Shaping a nanobody against 3-oxoacyl-ACP reductase

The target, a 3-oxoacyl-ACP reductase sequence from Hyphomicrobiales: MDSASSFNNKVVLITGAARGIGKATAIEFAKNNAKVIAVSRTKNDLLELQSQFPKNIEVWNFDITGDEFFAKMESLDRLDICINNAGVNKPKLIEDVDDATLDLMLDLNIRATFRTSKIAVKLMKKINQGVIINVTSQMGHVGSPSRTVYCLTKHAVEGLTKALAVEVAPSNIRVCSIAPTFADTPMTKPMFKDENFKNFVYGMIPMQKLVDVQDIVDGILYLCSPKAKMITGTSLLIDGGWTAH

The starting binder, a nanobody of 126 residues: QVQLVESGGGLVQAGDSLRLSCAASGRIFGLIGEGWFRQALGKEREFVAVIEEKGGTTYYTDSVKGRFTISRDNAKNTVYLQMNSLKPEDTAVYYCARLSLDDEDDSVIGQLEIYWGQGTQVTVSS

Predicted complex (target, then binder):
Amino acid sequence: MDSASSFNNKVVLITGAARGIGKATAIEFAKNNAKVIAVSRTKNDLLELQSQFPKNIEVWNFDITGDEFFAKMESLDRLDICINNAGVNKPKLIEDVDDATLDLMLDLNIRATFRTSKIAVKLMKKINQGVIINVTSQMGHVGSPSRTVYCLTKHAVEGLTKALAVEVAPSNIRVCSIAPTFADTPMTKPMFKDENFKNFVYGMIPMQKLVDVQDIVDGILYLCSPKAKMITGTSLLIDGGWTAH
Amino acid sequence: QVQLVESGGGLVQAGDSLRLSCAASGRIFGLIGEGWFRQALGKEREFVAVIEEKGGTTYYTDSVKGRFTISRDNAKNTVYLQMNSLKPEDTAVYYCARLSLDDEDDSVIGQLEIYWGQGTQVTVSS
Repeated sequence: MDSASSFNNKVVLITGAARGIGKATAIEFAKNNAKVIAVSRTKNDLLELQSQFPKNIEVWNFDITGDEFFAKMESLDRLDICINNAGVNKPKLIEDVDDATLDLMLDLNIRATFRTSKIAVKLMKKINQGVIINVTSQMGHVGSPSRTVYCLTKHAVEGLTKALAVEVAPSNIRVCSIAPTFADTPMTKPMFKDENFKNFVYGMIPMQKLVDVQDIVDGILYLCSPKAKMITGTSLLIDGGWTAH
Repeated sequence: QVQLVESGGGLVQAGDSLRLSCAASGRIFGLIGEGWFRQALGKEREFVAVIEEKGGTTYYTDSVKGRFTISRDNAKNTVYLQMNSLKPEDTAVYYCARLSLDDEDDSVIGQLEIYWGQGTQVTVSS
């Protein structure tokens, strides 16, 4: 990774920034001297995050499907990096998916990503540079029972990534996706001290370990860095080899 | 929603056998295995046995290999633990578990989830 000044004064907007990948990404960009706009519906989590990096993190408490978010985003003077990380999954068999669940996932995973990207491109064209990262999933590349809607939405965002990348390349804007698999958690880590349990869980993963959130964050920062200047329109799978299997 | 109900615990003497049962209700998507953990007084919960959802491969902690056997009756949605040659060291609360890879959260990244039963006491006197 580049020196701490690699993202100095870059304006980075991150949706779903209150927890998980989004939070860890916000922290890492702040450590690299970026100006981070952390967006989430969960105000208290955002304020805790800002308290750790009060000079680098600005908090936006919004629903990213709402017009207020888009209006505030349109008011930005510049945007260098846009991380579309917010999303939701409600696993159900197809016959059990009601219209409200379908609409929720389409609105958050697809429509909000599209509208956010549309505004991001407008801002990035003003300065003839930018990077958009769409956080998808291994489910943007494969199927799984009970995940028909989720797979639909993540495949759709993979399609958006390709089409947008080609369209905006002449404006020096790169568009990539990152497609993670399942992550390890602090709650389950002690159980992995037993080698037999570890072999049970990891036997399904070619690299024999679950992905850490930091592995995904490192991928995001790399794709956003000058070292990735010829990387656009592609999906970086961070899945320990699961989808290649 | 998901409920796991253990049965078959009790007080026995060293060398005896017990069979634990765990009946499950409700559906768990992404299920990768079903198994048993145990927690002795004052200790952390530890792995005992698991059977893979696909293929039925079994795994055991070292201290129970050769003595305990995990099995599954798919028709009854029930997992069994046959415990032979019981030792006082096997005394614990035994928890039924179902393990899944679940990606239901805002970060859209999945995690290992464990669904627990309420536990059943096994006491082995010397």

The site on the target includes loops around R19, G87 to L93, R147 and F182 to T185, along with helical residues such as M191, F197, F200 and W242. Numbering runs sequentially along each chain and follows no antibody scheme.

All structures and binding effects here are computed, and however plausible they look, none has been measured. Each variant is compared with the parent sequence, meaning the best design so far. The first parent has no reliably modelled position on the target.

1. Does F29Y in CDR1 improve binding, or is it a liability? It is predicted to improve binding. The binder now has a defined pose, in which Y29 rests against target K90 and hydrogen-bonds to it. Tyrosine keeps the ring and adds a hydroxyl, which plausibly suits a polar loop. F29Y is carried forward.

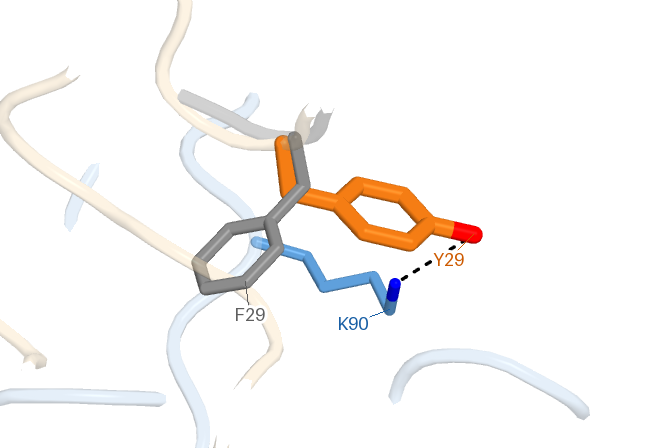
F29Y beside target K90, with the old binder laid onto the new pose, the old side chain gray, the new one orange and the target residue blue. In every panel, a dashed line is a polar contact in that particular model; the discussion ignores those that don't recur across predictions.

2. Is the L99D variant, altered in CDR3, an upgrade or a downgrade? A large predicted downgrade. Binder L99 lies against target F197, whereas with aspartate no dependable pose emerges. A charge is probably costly to bury against this aromatic surface, and L99 stays.

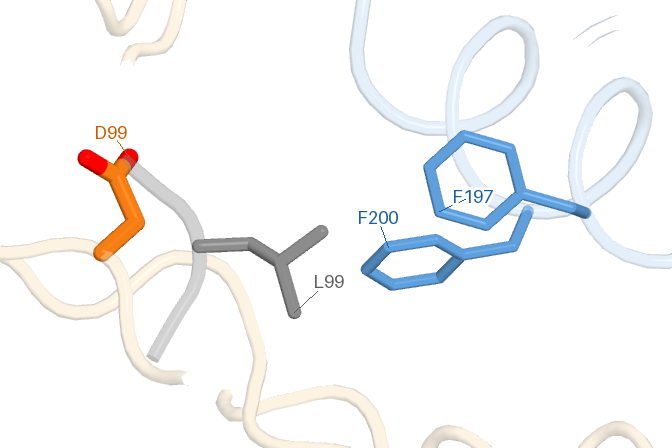
L99D near target F197 and F200, with the variant laid onto the parent's pose.

3. Does the L101W variant, also in CDR3, outperform the parent sequence? Yes, it is predicted to bind better. Leucine contacts target F182, while tryptophan reaches F182, V201, L210 and W242 and makes a backbone hydrogen bond to R147. The larger ring appears to fill a hydrophobic pocket. The pose also shifts: binder Y29 moves its packing from target K90 to P91, K92 and L93, and binder I32 and E52 leave target M204. L101W is kept.

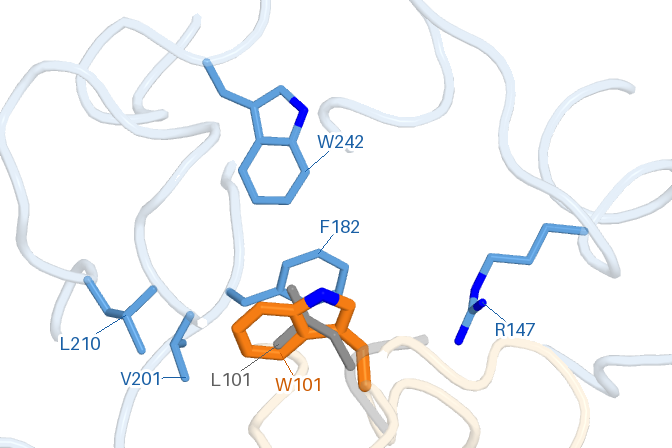
L101W among target R147, F182, V201, L210 and W242, with the old binder laid onto the new pose.

4. Could D105G in CDR3 give the binder a tighter hold? Yes, the modelled hold is tighter. Aspartate only grazes target R19. Glycine forms a backbone-to-backbone hydrogen bond with target N89, taking over from binder E104, and binder S107 gains hydrogen bonds to the backbone of target G87. Glycine's flexibility may let the loops pair more closely, outweighing the loss of binder Y29's contacts with target L93 and D96. D105G joins the parent sequence.

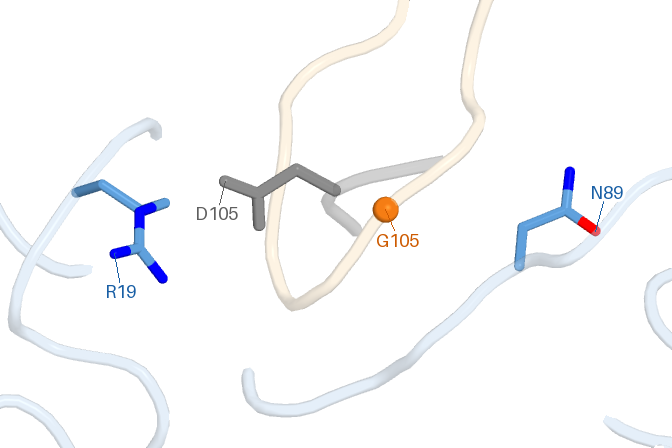
D105G with target R19 and N89.

5. Is it fair to claim that Q111Y in CDR3 makes a better binder? No, the two are predicted to be about equal. Both side chains sit against target T185, so the ring finds no new partner. Binder D103 adds a backbone hydrogen bond to target N89 without evident benefit, and Q111 remains.

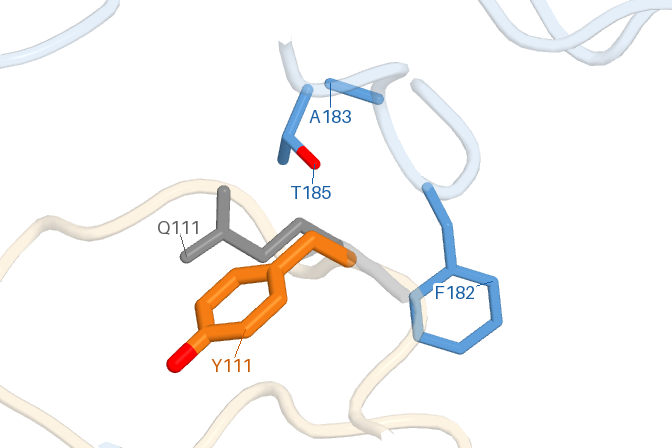
Q111Y near target F182, A183 and T185.

6. Does binding rise after I109L in CDR3? No, computed binding stays flat. Isoleucine contacts target I21 and A183, and leucine touches both plus V213. This nonpolar patch seems to accept either shape, and the parent keeps I109.

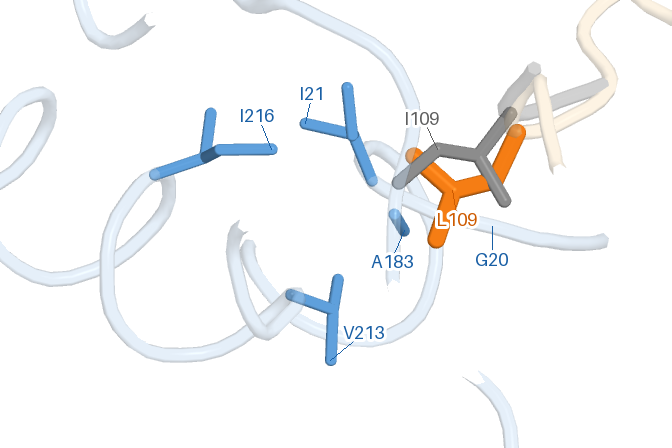
I109L among target G20, I21, A183, V213 and I216.

7. Is E52D in CDR2 a help or a liability? Neither, as its predicted effect is neutral. Both acids lie against target F200, which suggests that the extra length of glutamate matters little. E52 is retained.

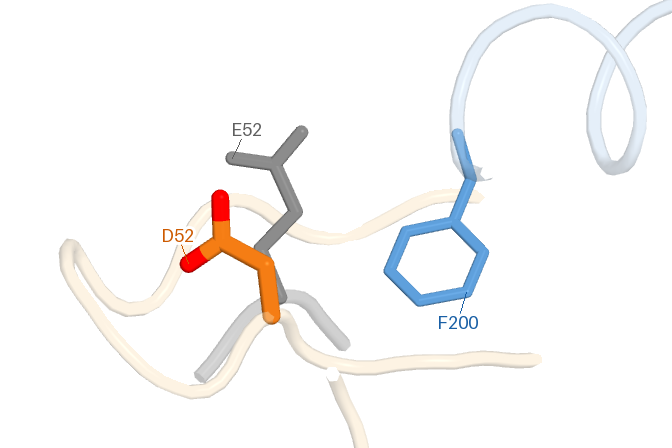
E52D beside target F200.

8. Is D103N in CDR3 a step up or a step down for binding? A steep step down, by prediction. Binder D103 forms a salt bridge with target R147, hydrogen-bonds to N89 and packs against F182. Asparagine hydrogen-bonds to both N89 and R147, but loses the salt bridge and the F182 contact. Since the two side chains are nearly the same size, the missing charge is the likely cause. D103 stays.

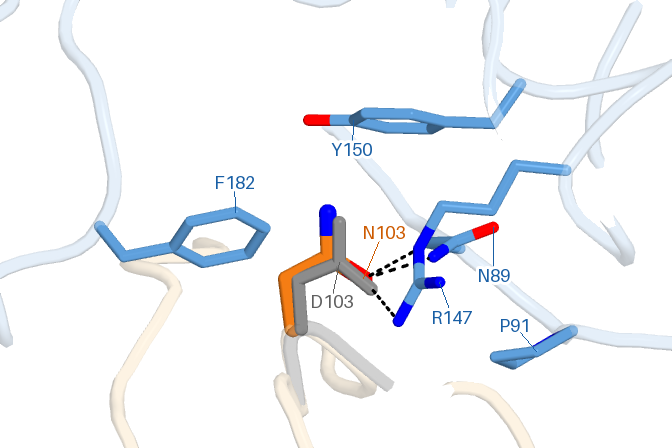
D103N among target N89, P91, R147, Y150 and F182.

9. Is it correct that the V108P variant, changed in CDR3, outperforms the parent sequence? No, modelled performance is on par. Valine brushes target R19, and proline only skims G87, N89 and Y150. Binder D103 gains contacts with target N89 and R147, but position 108 itself seems to contribute little. The substitution is set aside.

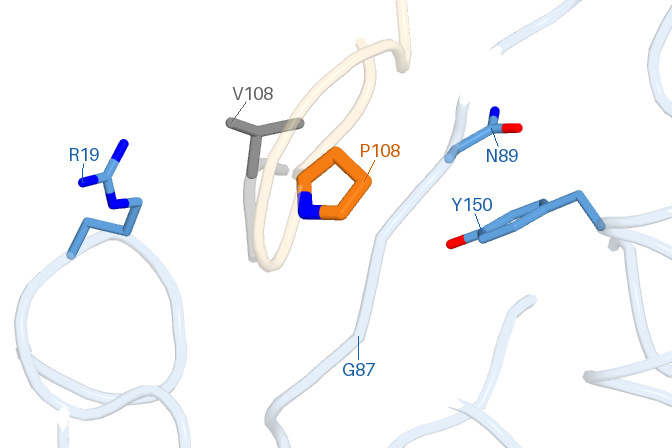
V108P near target R19, G87, N89 and Y150.

10. Could D103M tighten the binder's grip? No, the predicted grip is far looser. Methionine packs against target N89, Y150 and F182, but gives up the salt bridge to R147 and the hydrogen bond to N89. Binder S107 also loses a hydrogen bond to target G87. Both uncharged replacements fare badly, even this one that keeps the F182 contact, which points again to the charge. The parent is unchanged.

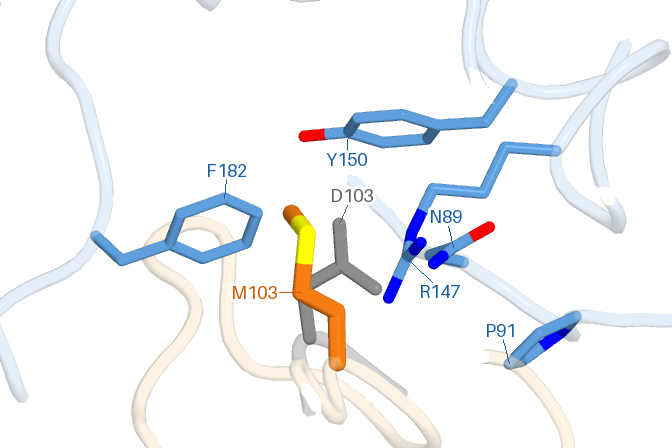
D103M among target N89, P91, R147, Y150 and F182.

11. Would you agree that G105R makes a better binder? The prediction disagrees, and finds it much worse. Arginine makes no lasting target contact, and glycine's backbone bond with target N89 passes back to binder E104. Binder D103 and E104 also lose their packing on target F182 and P91, respectively, while gaining it on N89 and G87. As with the original aspartate, a side chain here seems to hinder the loop pairing, so G105 stays.

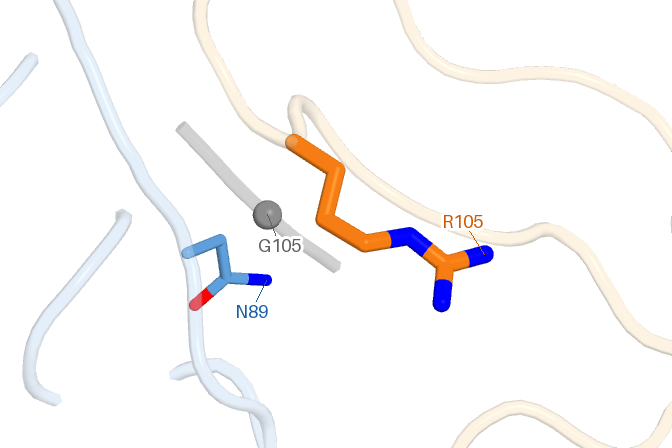
G105R beside target N89.

12. Does binding go up with E52I? No, it is predicted to fall. Isoleucine lies against target F200 just as glutamate does, and binder D103 gains packing on target R147, so the contacts do not explain the drop. With aspartate tolerated, this position may prefer an acidic or polar group. E52 remains.

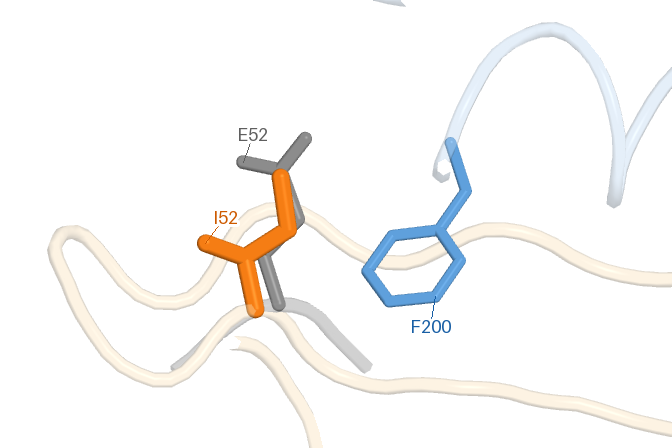
E52I beside target F200.

13. Does I32L in CDR1 improve binding or hinder it? Neither, according to the prediction. Both isomers rest on target F200 and probably offer it a similar nonpolar surface. Binder Y29 regains contact with target L93 to no clear advantage, and I32 is kept.

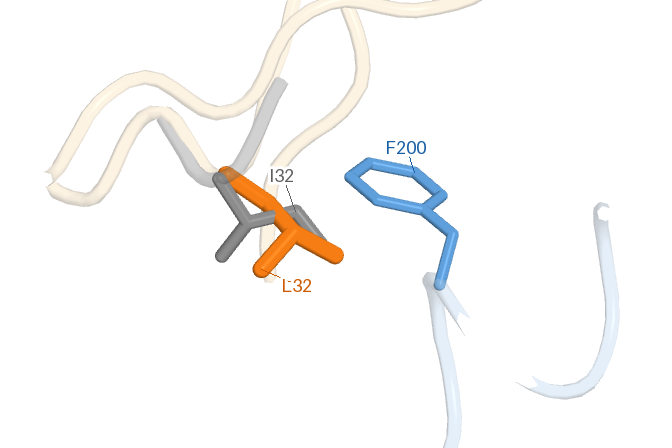
I32L beside target F200.

14. Is the E52Y variant an upgrade or a downgrade for binding? A severe downgrade in the model. Glutamate sits against target F200, but with tyrosine the binder cannot be placed with confidence. The ring may be too bulky, and like isoleucine it removes the charge that aspartate preserves. The parent keeps E52.

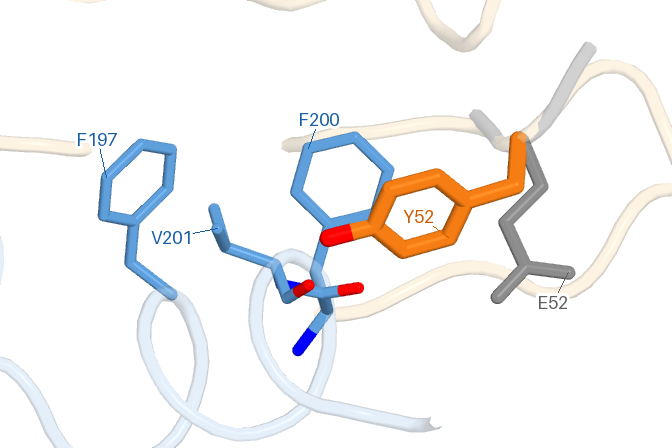
E52Y near target F197, F200 and V201, with the variant laid onto the parent's pose.

15. Does the G110Q variant, altered in CDR3, outdo the parent sequence? No, it is predicted to fall far short. Glutamine keeps glycine's backbone hydrogen bond with target A183 and adds packing on F182. Binder D103 gains a backbone bond to target N89, but binder S107 loses a bond to target G87 and binder I114 leaves target T188. Making room for a side chain probably disturbs the rest of the loop, and G110 stays.

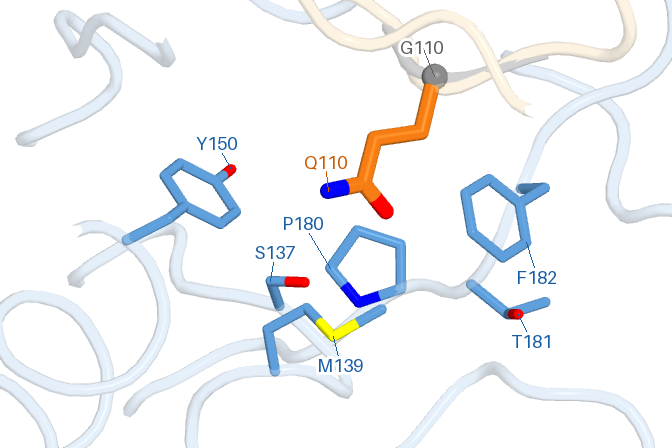
G110Q among target S137, M139, Y150, P180, T181 and F182.

16. Could D102N in CDR3 strengthen the hold on the target? Yes, the hold is expected to be tighter. Aspartate makes only glancing contact with target R147 and asparagine has no steady partner, so the contacts do not account for the gain. Removing one charge from an acidic loop might ease repulsion within it. D102N is carried forward.

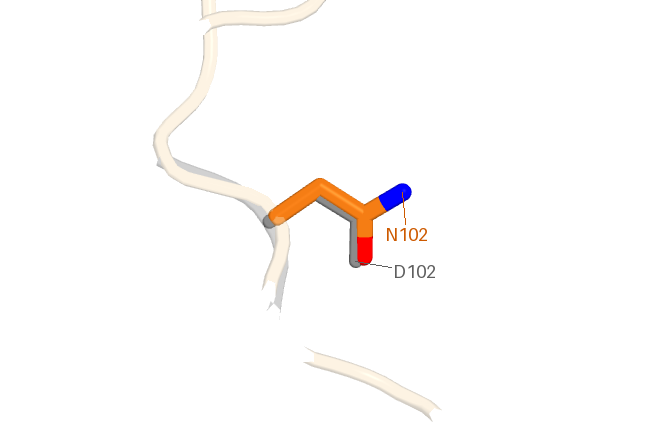
D102N, with no target residue close enough to be drawn.

The best design combines F29Y, L101W, D105G and D102N. It is predicted to bind far better than the starting nanobody, through a confidently modelled interface.

Its sequence: QVQLVESGGGLVQAGDSLRLSCAASGRIYGLIGEGWFRQALGKEREFVAVIEEKGGTTYYTDSVKGRFTISRDNAKNTVYLQMNSLKPEDTAVYYCARLSWNDEGDSVIGQLEIYWGQGTQVTVSS

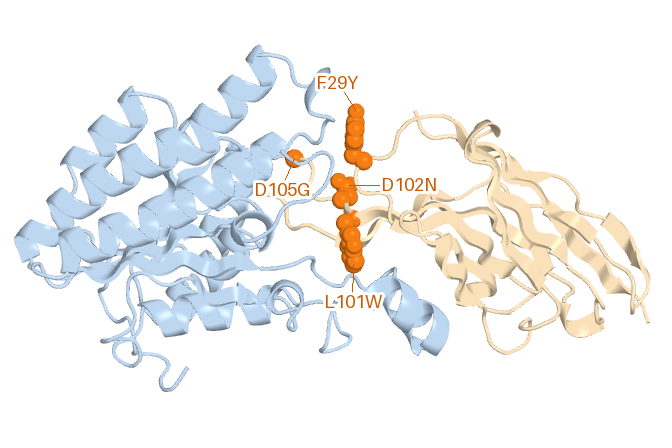
The whole final complex, with the target pale blue, the binder pale orange and the side chains that differ from the start as orange spheres.

The predictions favor a binder whose CDR3 combines nonpolar packing, a well-placed charge and close backbone pairing. They favor tryptophan at binder position 101 for the pocket of target F182, V201, L210 and W242, and leucine at 99 against target F197 and F200. Aspartate at binder 103 pairs with target R147, while neutral asparagine is preferred next door at 102. Glycines at binder 105 and 110 lie backbone to backbone with target N89 and A183.

Outside CDR3, the predictions favor tyrosine at binder 29, by target P91 and K92, and either acid at 52, by target F200. The binder framework also takes part, with F37, F47 and W116 covering the region of target M191 and F197, and polar residues bonding to target D194 and N196, though no variant tests these contacts. The substitutions tried at binder 32, 108, 109 and 111 make little difference.

For predicted binding, the changes to avoid in the binder are a negative charge at 99, loss of the charge at 103, side chains in place of the glycines at 105 and 110, and hydrophobic or bulky residues at 52.